The binder covers a patch of 6-carboxytetrahydropterin synthase from Dactylosporangium darangshiense that is made of strands, neighboring loops and part of a helix. The surface is largely polar, with histidines and arginines set among smaller residues. All structures and binding outcomes described here come from computational prediction, and none has been measured.

Target sequence: MTRSFSIDEEGDMTSTYMIGKSFGFSAAHRLPGLPKGHKCRRRHGHNFTAQVVLGADQLVPPGFVADFGDLDRFRRYLNRRLDHRDLNTVLDEPPTCENLARHLAAWFLEHMPAHLSDALVRITVSESDSSWAAYHVPGRRA

Starting binder, a 72-residue minibinder with four helices: MEALRRFLRRYTGNRYLEEYIERSIEREMEEEGDDLGSMDESELVALFKVHASEVLREEGFSDEQIEALRNQ

This is the structural model for those sequences.
């Protein structure tokens, strides 16, 4: 099988081309491990952004890493399971941006078609314009 | 509370549902000792979206019905 990526000295996949697409959703969460009196212990809302980054060494016609339209299943998952939801009821762990990024990556790897799941490099989650957290898929360097 | 009412009018288009959701949010705030005035408006709107969806589910609306109301 021809791979769409290279392998570096550590055995990690690398990519010549990368693409990214961002998806927004509104949700609430609370972080119960924080000190009492901390505002984030209480349930509060954010307009989250999830960014999917895909990579490849070879492009498919007409010159894509992947068609952005192929990400529609991921968008629908976000809408069904996260948008307008309390993330503490969705995740089995404290719903930090880091854990949410890992959760979304795990879902993507399991449920997206192989040509997309094989290309996933990372998922980035942001709860504000000024900050972000990313989960890099193990063995897949940018 | 005015930010909440403004959002609910746009989200539901139904004054009776608006009032019901507002009352549910007020109960949660009183129980937690929260102050809506201390929150950023965009964060308040995101929180209100979650509250509205929770109330609608409690009232027996399906996920599909809630999504349809959300898109009005």
């Amino acid at each position: 099988m021809t791979r769409s990526f290279s392998i570096d000295e550590e055995g990690d996949m690398t990519s010549t081309y990368m693409i990214g697409k961002s998806f927004g959703f509104s949700a609430a969460h609370r972080l119960p491990g924080l000190p009492k009196g901390h505002k984030c212990r209480r349930r509060h809302g954010h307009n989250f952004t999830a960014q999917v980054v895909l990579g490849a060494d070879q492009l498919v016609p007409p010159g894509f890493v992947a068609d952005f339209g192929d990400l529609d299943r991921f968008r629908r998952y976000l809408n069904r399971r996260l948008d307008h939801r309390d993330l503490n009821t969705v995740l089995d762990e404290p719903p930090t941006c880091e854990n949410l990024a890992r959760h979304l990556a795990a879902w993507f790897l399991e449920h997206m078609p192989a040509h997309l799941s094989d290309a996933l490099v990372r998922i980035t989650v942001s709860e504000s314009d000024s900050s972000w957290a990313a989960y890099h898929v193990p063995g897949r360097r940018a | 509370m005015e930010a909440l009412r403004r959002f609910l009018r746009r989200y539901t288009g139904n004054r009776y549902l608006e009032e019901y959701i507002e009352r549910s949010i007020e109960r949660e705030m009183e129980e937690e000792g929260d102050d809506l005035g201390s929150m950023d408006e965009s964060e308040l709107v995101a929180l209100f979206k979650v509250h509205a969806s929770e109330v609608l589910r409690e009232e027996g609306f399906s996920d599909e019905q809630i999504e349809a109301l959300r898109n009005q």

On the target, the strands contribute Ser26 to Ala28 and His44 to Asn47, the loops contribute Arg42, Arg43 and Asp83 to Asp86, and the helix contributes Asn79. The binder's third helix lies across this patch, with Val50 against target Ala27, Ala28 and His84 to Asp86. Each variant is made from the incumbent, the best design up to that point, and compared with it. Substitutions always refer to the binder.

The first variant combines E43D and R70K. Binder Glu43, in the third helix, rests against target Gly45, while Arg70, in the fourth, forms a salt bridge with target Asp83 and leans on His84. The variant ranks higher and becomes the incumbent. Asp43 now touches target His46 as well as Gly45. Lys70 keeps the arginine's contacts and adds hydrogen bonds to the side chain and backbone of target Asn79, which binder Glu67 also reaches. A shorter acid may sit more snugly against the strand, and lysine's compact charged tip may fit better between Asn79 and Asp83, but the comparison cannot divide the credit.

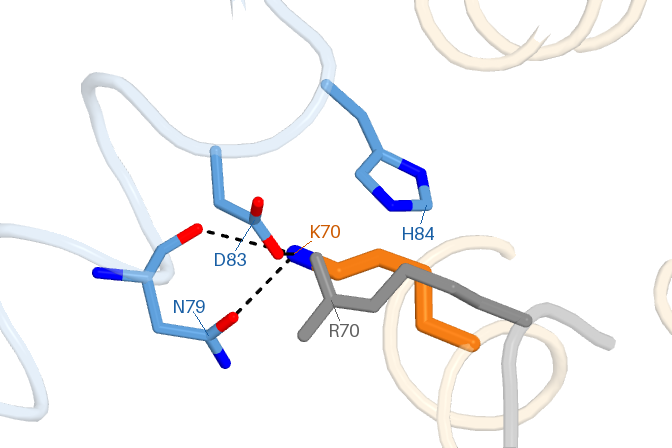
R70K beside target Asn79, Asp83 and His84, with the old side chain in gray, the new one in orange and target residues in blue. Each close-up shows one of several predicted models, with close polar atoms joined by dashes; the text goes by what most predictions agree on, which may be fewer bonds.

K49Q and D63S are tried together. Lys49, in the third helix, hydrogen-bonds to target Ser26 and lies against His84, and Asp63, in the fourth, pairs with target Arg85. The pair comes out behind in the prediction. Gln49 hydrogen-bonds to His84 in place of Ser26, Ser63 finds no lasting partner, and binder Glu67 and Lys70 each lose a hydrogen bond to target Asn79. Giving up either the Ser26 bond or the salt bridge could explain the decline.

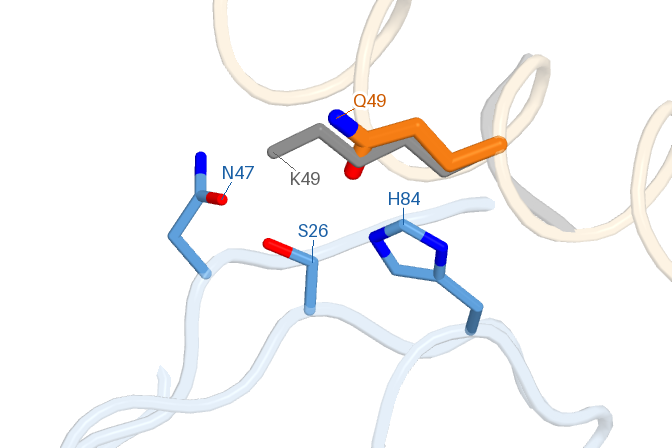
K49Q with target Ser26, Asn47 and His84.

Another variant joins D43Q with K49H, replacing the aspartate that touches target Gly45 and His46 and the lysine that reaches Ser26 and His84. It ranks lower. Gln43 retains only Gly45, and His49 hydrogen-bonds to target His84 while losing Ser26. Binder Ser42 also loses its backbone hydrogen bond to target Asn47, and the hold on Asn79 loosens. Both replacements of Lys49 give up Ser26, which suggests that lysine's reach is useful, although neither is tested alone.

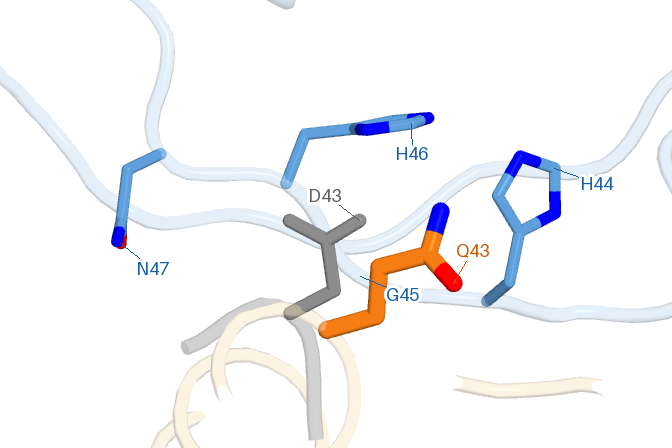
D43Q with target His44, Gly45, His46 and Asn47.

E19Q removes the charge from a second-helix glutamate that has no regular contact with the target. The ranking is essentially unchanged, and the incumbent stays. Gln19 makes no contact either, so this charge appears to matter little.

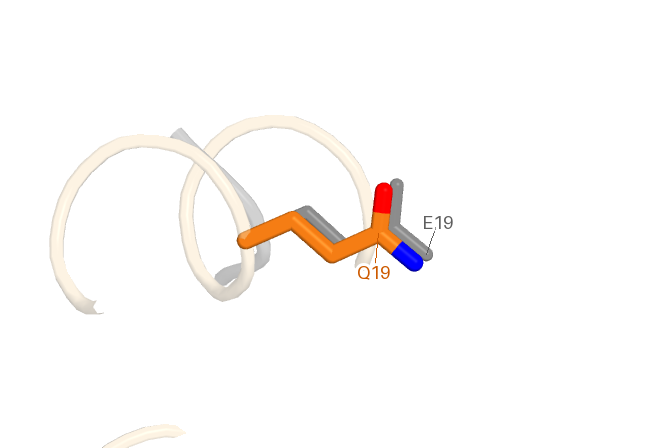
E19Q, with no target residue near enough to draw.

S53D alters a serine in the third helix that only grazes target His84. This variant comes out ahead and is carried forward. Asp53 lies against His84 and forms a hydrogen bond with it. A carboxylate is a good acceptor for an imidazole NH, and aspartate's slightly greater reach probably closes a gap that serine leaves open.

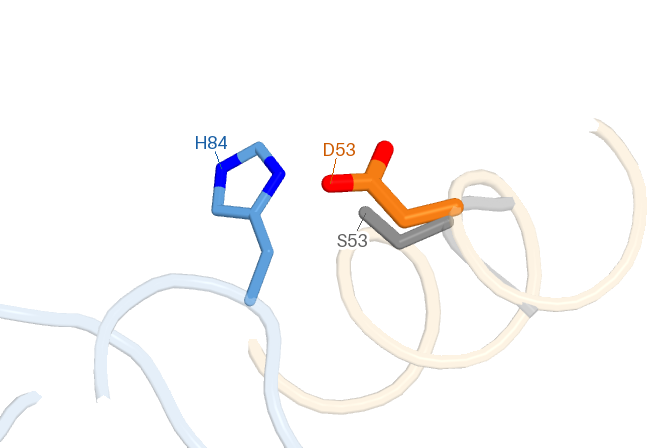
S53D next to target His84.

D43N swaps an acid for an amide of similar size. In the current incumbent's model, Asp43 rests on target Gly45 alone. The two designs rank about level, so aspartate is retained. Asn43 keeps the Gly45 contact, and binder Gly33 picks up a backbone hydrogen bond to target Arg42. Negative charge does not seem essential at position 43.

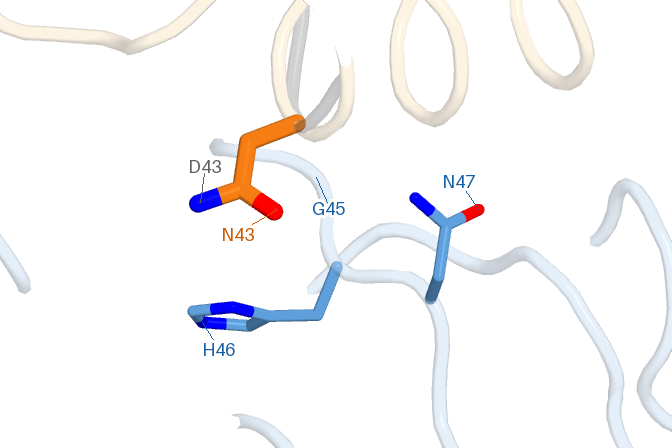
D43N with target Gly45, His46 and Asn47.

G33W puts a large aromatic side chain in the second helix, where glycine just brushes target Arg42. The variant ranks higher and takes over as incumbent. Trp33 has no persistent contact with the target, though binder Asp43 regains its contact with target His46. The contacts do not really explain the gain. Replacing a flexible glycine may steady this part of the binder.

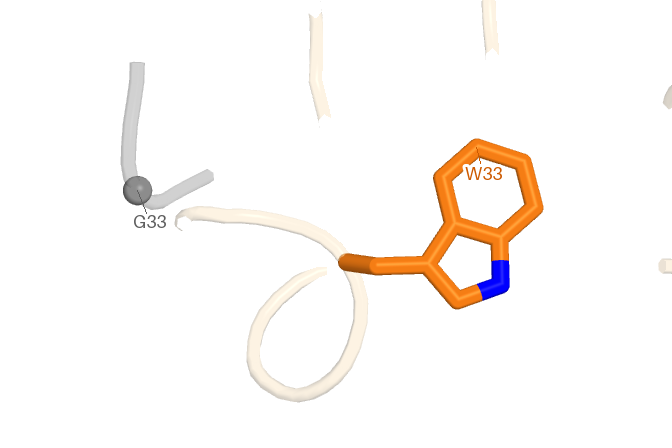
G33W with the old binder laid onto the new pose and no target residue near enough to draw.

A52M enlarges an alanine that lies in the third helix but does not itself engage the target. The result falls far behind in the prediction, and the binder can no longer be placed on the target with confidence. There are no reliable new contacts to read. Methionine may crowd the binder's own core and disturb the helix that carries most of the interface.

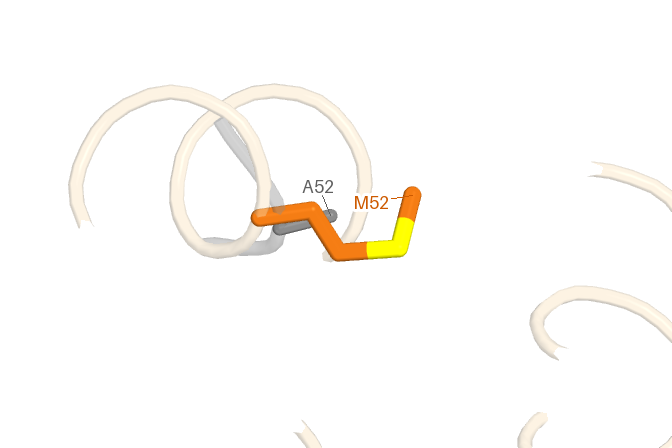
A52M, with no target residue within drawing range.

K70Y replaces the lysine that hydrogen-bonds to the backbone of target Asn79, forms a salt bridge with Asp83 and touches His84. It ranks much lower. Tyr70 lies against His84 and hydrogen-bonds to it, but loses both Asn79 and Asp83. A neutral ring cannot supply the charge pairing with Asp83, which is a likely reason for the drop.

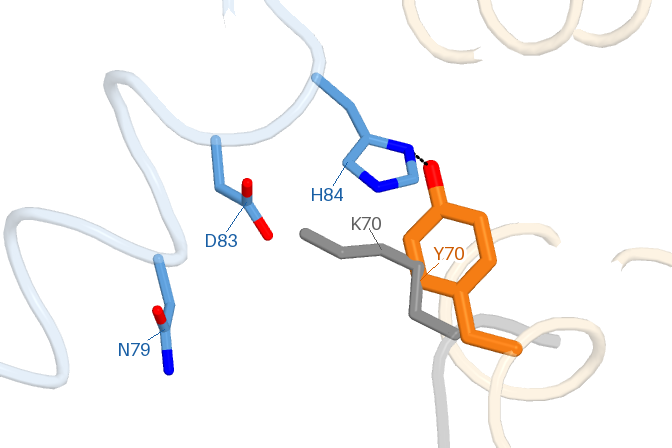
K70Y with target Asn79, Asp83 and His84.

D43E restores the starting glutamate in place of the aspartate lying against target Gly45 and His46. The variant comes out well behind. Glu43 still touches Gly45 and even hydrogen-bonds to His46, so an added hydrogen bond is no guarantee of progress. Since asparagine is tolerated and the glutamine variant ranks lower, length looks more important than charge here. One extra methylene may be too much for a close approach to the strand.

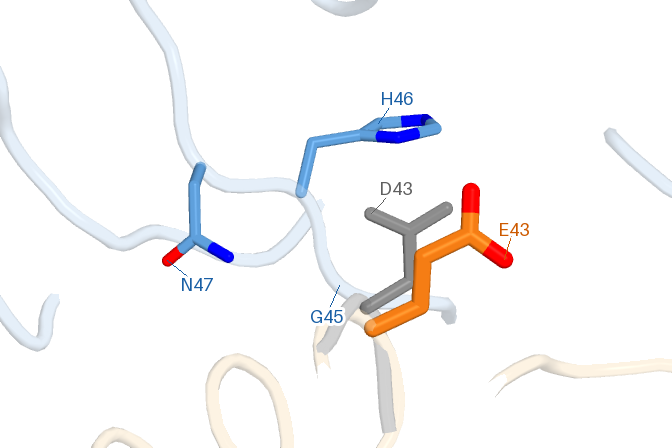
D43E with target Gly45, His46 and Asn47.

L56A shortens a third-helix leucine that has no sustained target contact. The design ranks far below the incumbent. Ala56 is likewise out of contact, so the interface offers no direct explanation. The leucine plausibly supports the binder's fold, and trimming it may leave a cavity.

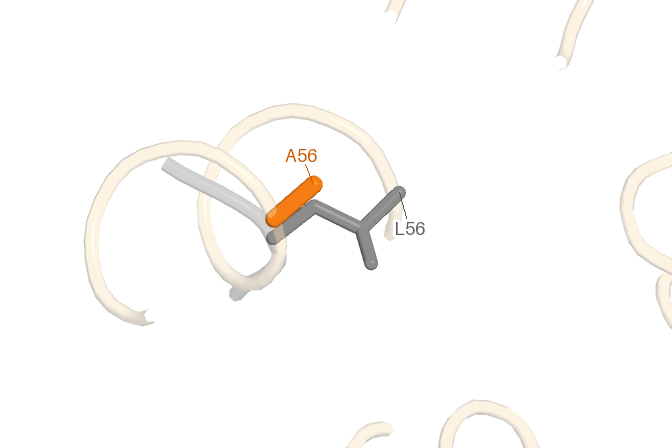
L56A, with no target residue close enough to show.

V45E introduces a charge into the same helix, at a valine that also stays clear of the target. It comes out behind in the prediction. Glu45 gains no target partner, and the contacts leave the result unexplained. The loss of a nonpolar side chain may weaken packing within the binder.

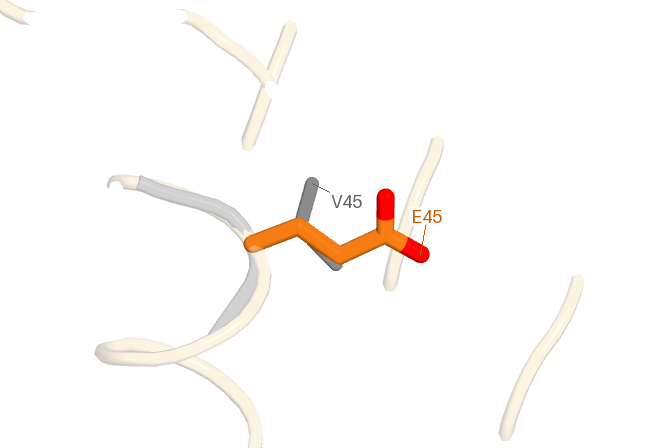
V45E, with no target residue near enough to draw.

E54Y replaces a third-helix glutamate that forms a salt bridge with target Arg43 but also sits near the like charge of target Asp86. The variant ranks much lower, and the prediction settles on no trustworthy arrangement of the complex. Any relief from repulsion is apparently outweighed by the lost salt bridge, the bulk of the ring, or both.

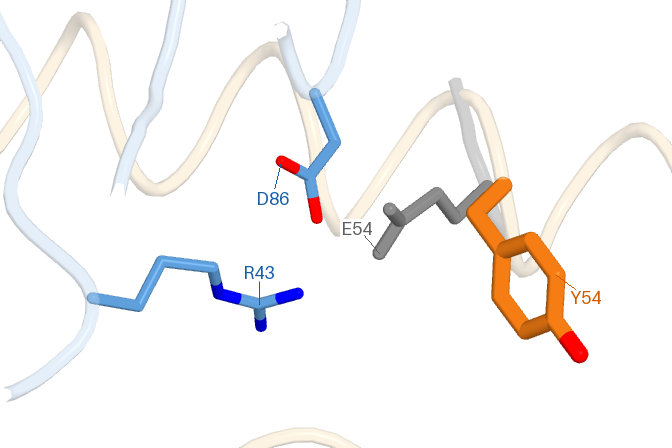
E54Y with target Arg43 and Asp86.

I21V and D34A both fall in the second helix. Ile21 has no regular target contact, and neither does Asp34 in the incumbent, although it pairs with target Arg42 in the starting design. Together they come out far behind. Val21 remains out of contact, while Ala34 touches target Arg42 and makes a backbone-to-backbone hydrogen bond with Arg43. Binder Trp33 now meets both arginines, but Asp35 loses its salt bridge to target Arg42 and His51 its hydrogen bond to target Arg43. The segment seems to shift into a less favorable arrangement, and either substitution could be responsible.

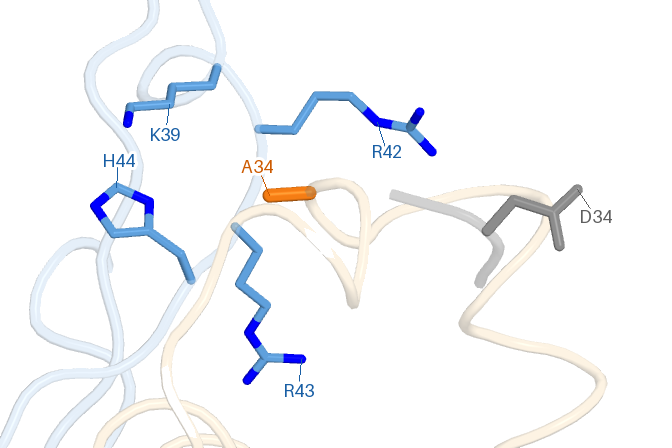
D34A with the old binder laid onto the new pose, beside target Lys39, Arg42, Arg43 and His44.

D43E is next combined with V55A in the third helix. Asp43 touches target Gly45 and His46, whereas Val55 has no lasting target contact. This design ranks far lower. Glu43 hydrogen-bonds to His46 and lies against it but leaves Gly45, Ala55 stays out of contact, and binder Lys70 loses the backbone of target Asn79. D43E causes a large drop on its own, so little can be concluded about V55A.

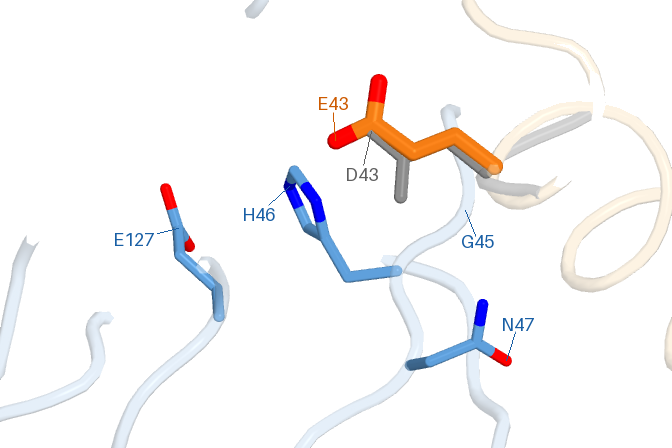
D43E with target Gly45, His46, Asn47 and Glu127.

D53Y exchanges the aspartate that touches and hydrogen-bonds to target His84 for an aromatic residue. The prediction puts it a long way behind. Tyr53 lies against His84 and Arg85, and its hydrogen bond goes to Arg85. Taken with the serine result, this suggests that the position is best served by a short acceptor that reaches His84, and that broader contact is no substitute.

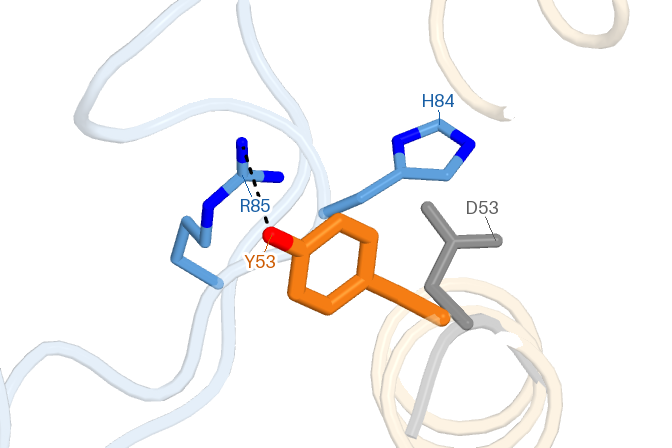
D53Y with target His84 and Arg85.

S42D is paired with K70R. Ser42, in the third helix, makes a backbone hydrogen bond to target Asn47, and Lys70 engages target Asn79, Asp83 and His84. The variant ranks much lower. Asp42 preserves the backbone bond, while Arg70 touches and hydrogen-bonds to His84 but has neither the Asn79 bond nor the Asp83 salt bridge. The resemblance to K70Y makes those losses a plausible cause. However, arginine does reach Asp83 in the starting design, and a contribution from S42D cannot be excluded.

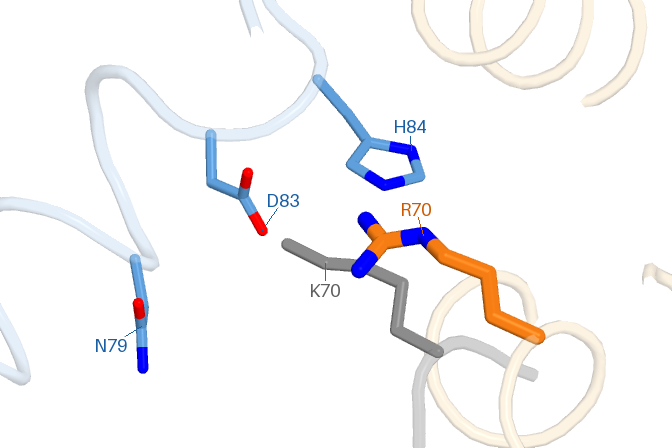
K70R with target Asn79, Asp83 and His84.

The best design overall carries G33W, E43D, S53D and R70K. It ranks far higher than the starting binder, and its interface is predicted with confidence.

Final sequence: MEALRRFLRRYTGNRYLEEYIERSIEREMEEEWDDLGSMDESDLVALFKVHADEVLREEGFSDEQIEALKNQ

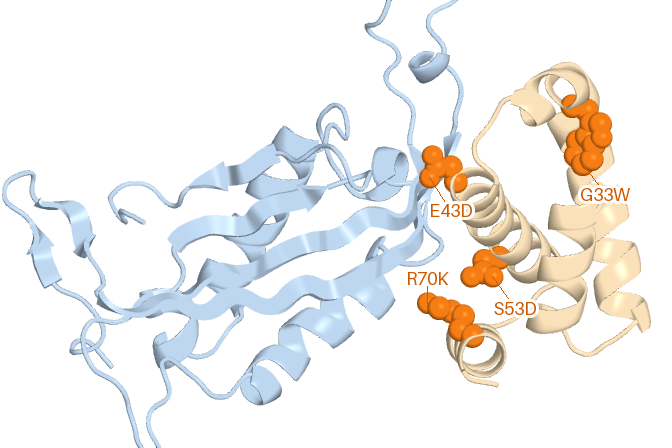
The whole final complex, with the target in pale blue, the binder in pale orange and the side chains that differ from the start as orange spheres.

For this target, the predictions favor a binder whose third helix sits close to the strands and offers well-matched polar partners to the loops. Binder Ala46, Leu47 and Val50 provide the nonpolar contact, though none is varied here. Target His84 is a hub, touched by binder Tyr11, Lys49, Val50, Asp53 and Lys70. The preferred side chains are a short aspartate or asparagine at 43 against target Gly45, an aspartate at 53 for His84, and a lysine at 70 spanning Asn79 and Asp83. Lysine at 49 for target Ser26 is favored on less direct evidence. The target's arginines are met by binder Asp35 at Arg42 and by His51 and Glu54 at Arg43, and tryptophan is preferred to glycine at 33 for reasons that remain unclear.

The predictions weigh against lengthening the side chain at 43 and against tyrosine at 53, 54 or 70. They also favor leaving binder Val45, Ala52 and Leu56 alone, since substitutions there lower the ranking even though these residues make no lasting contact with the target.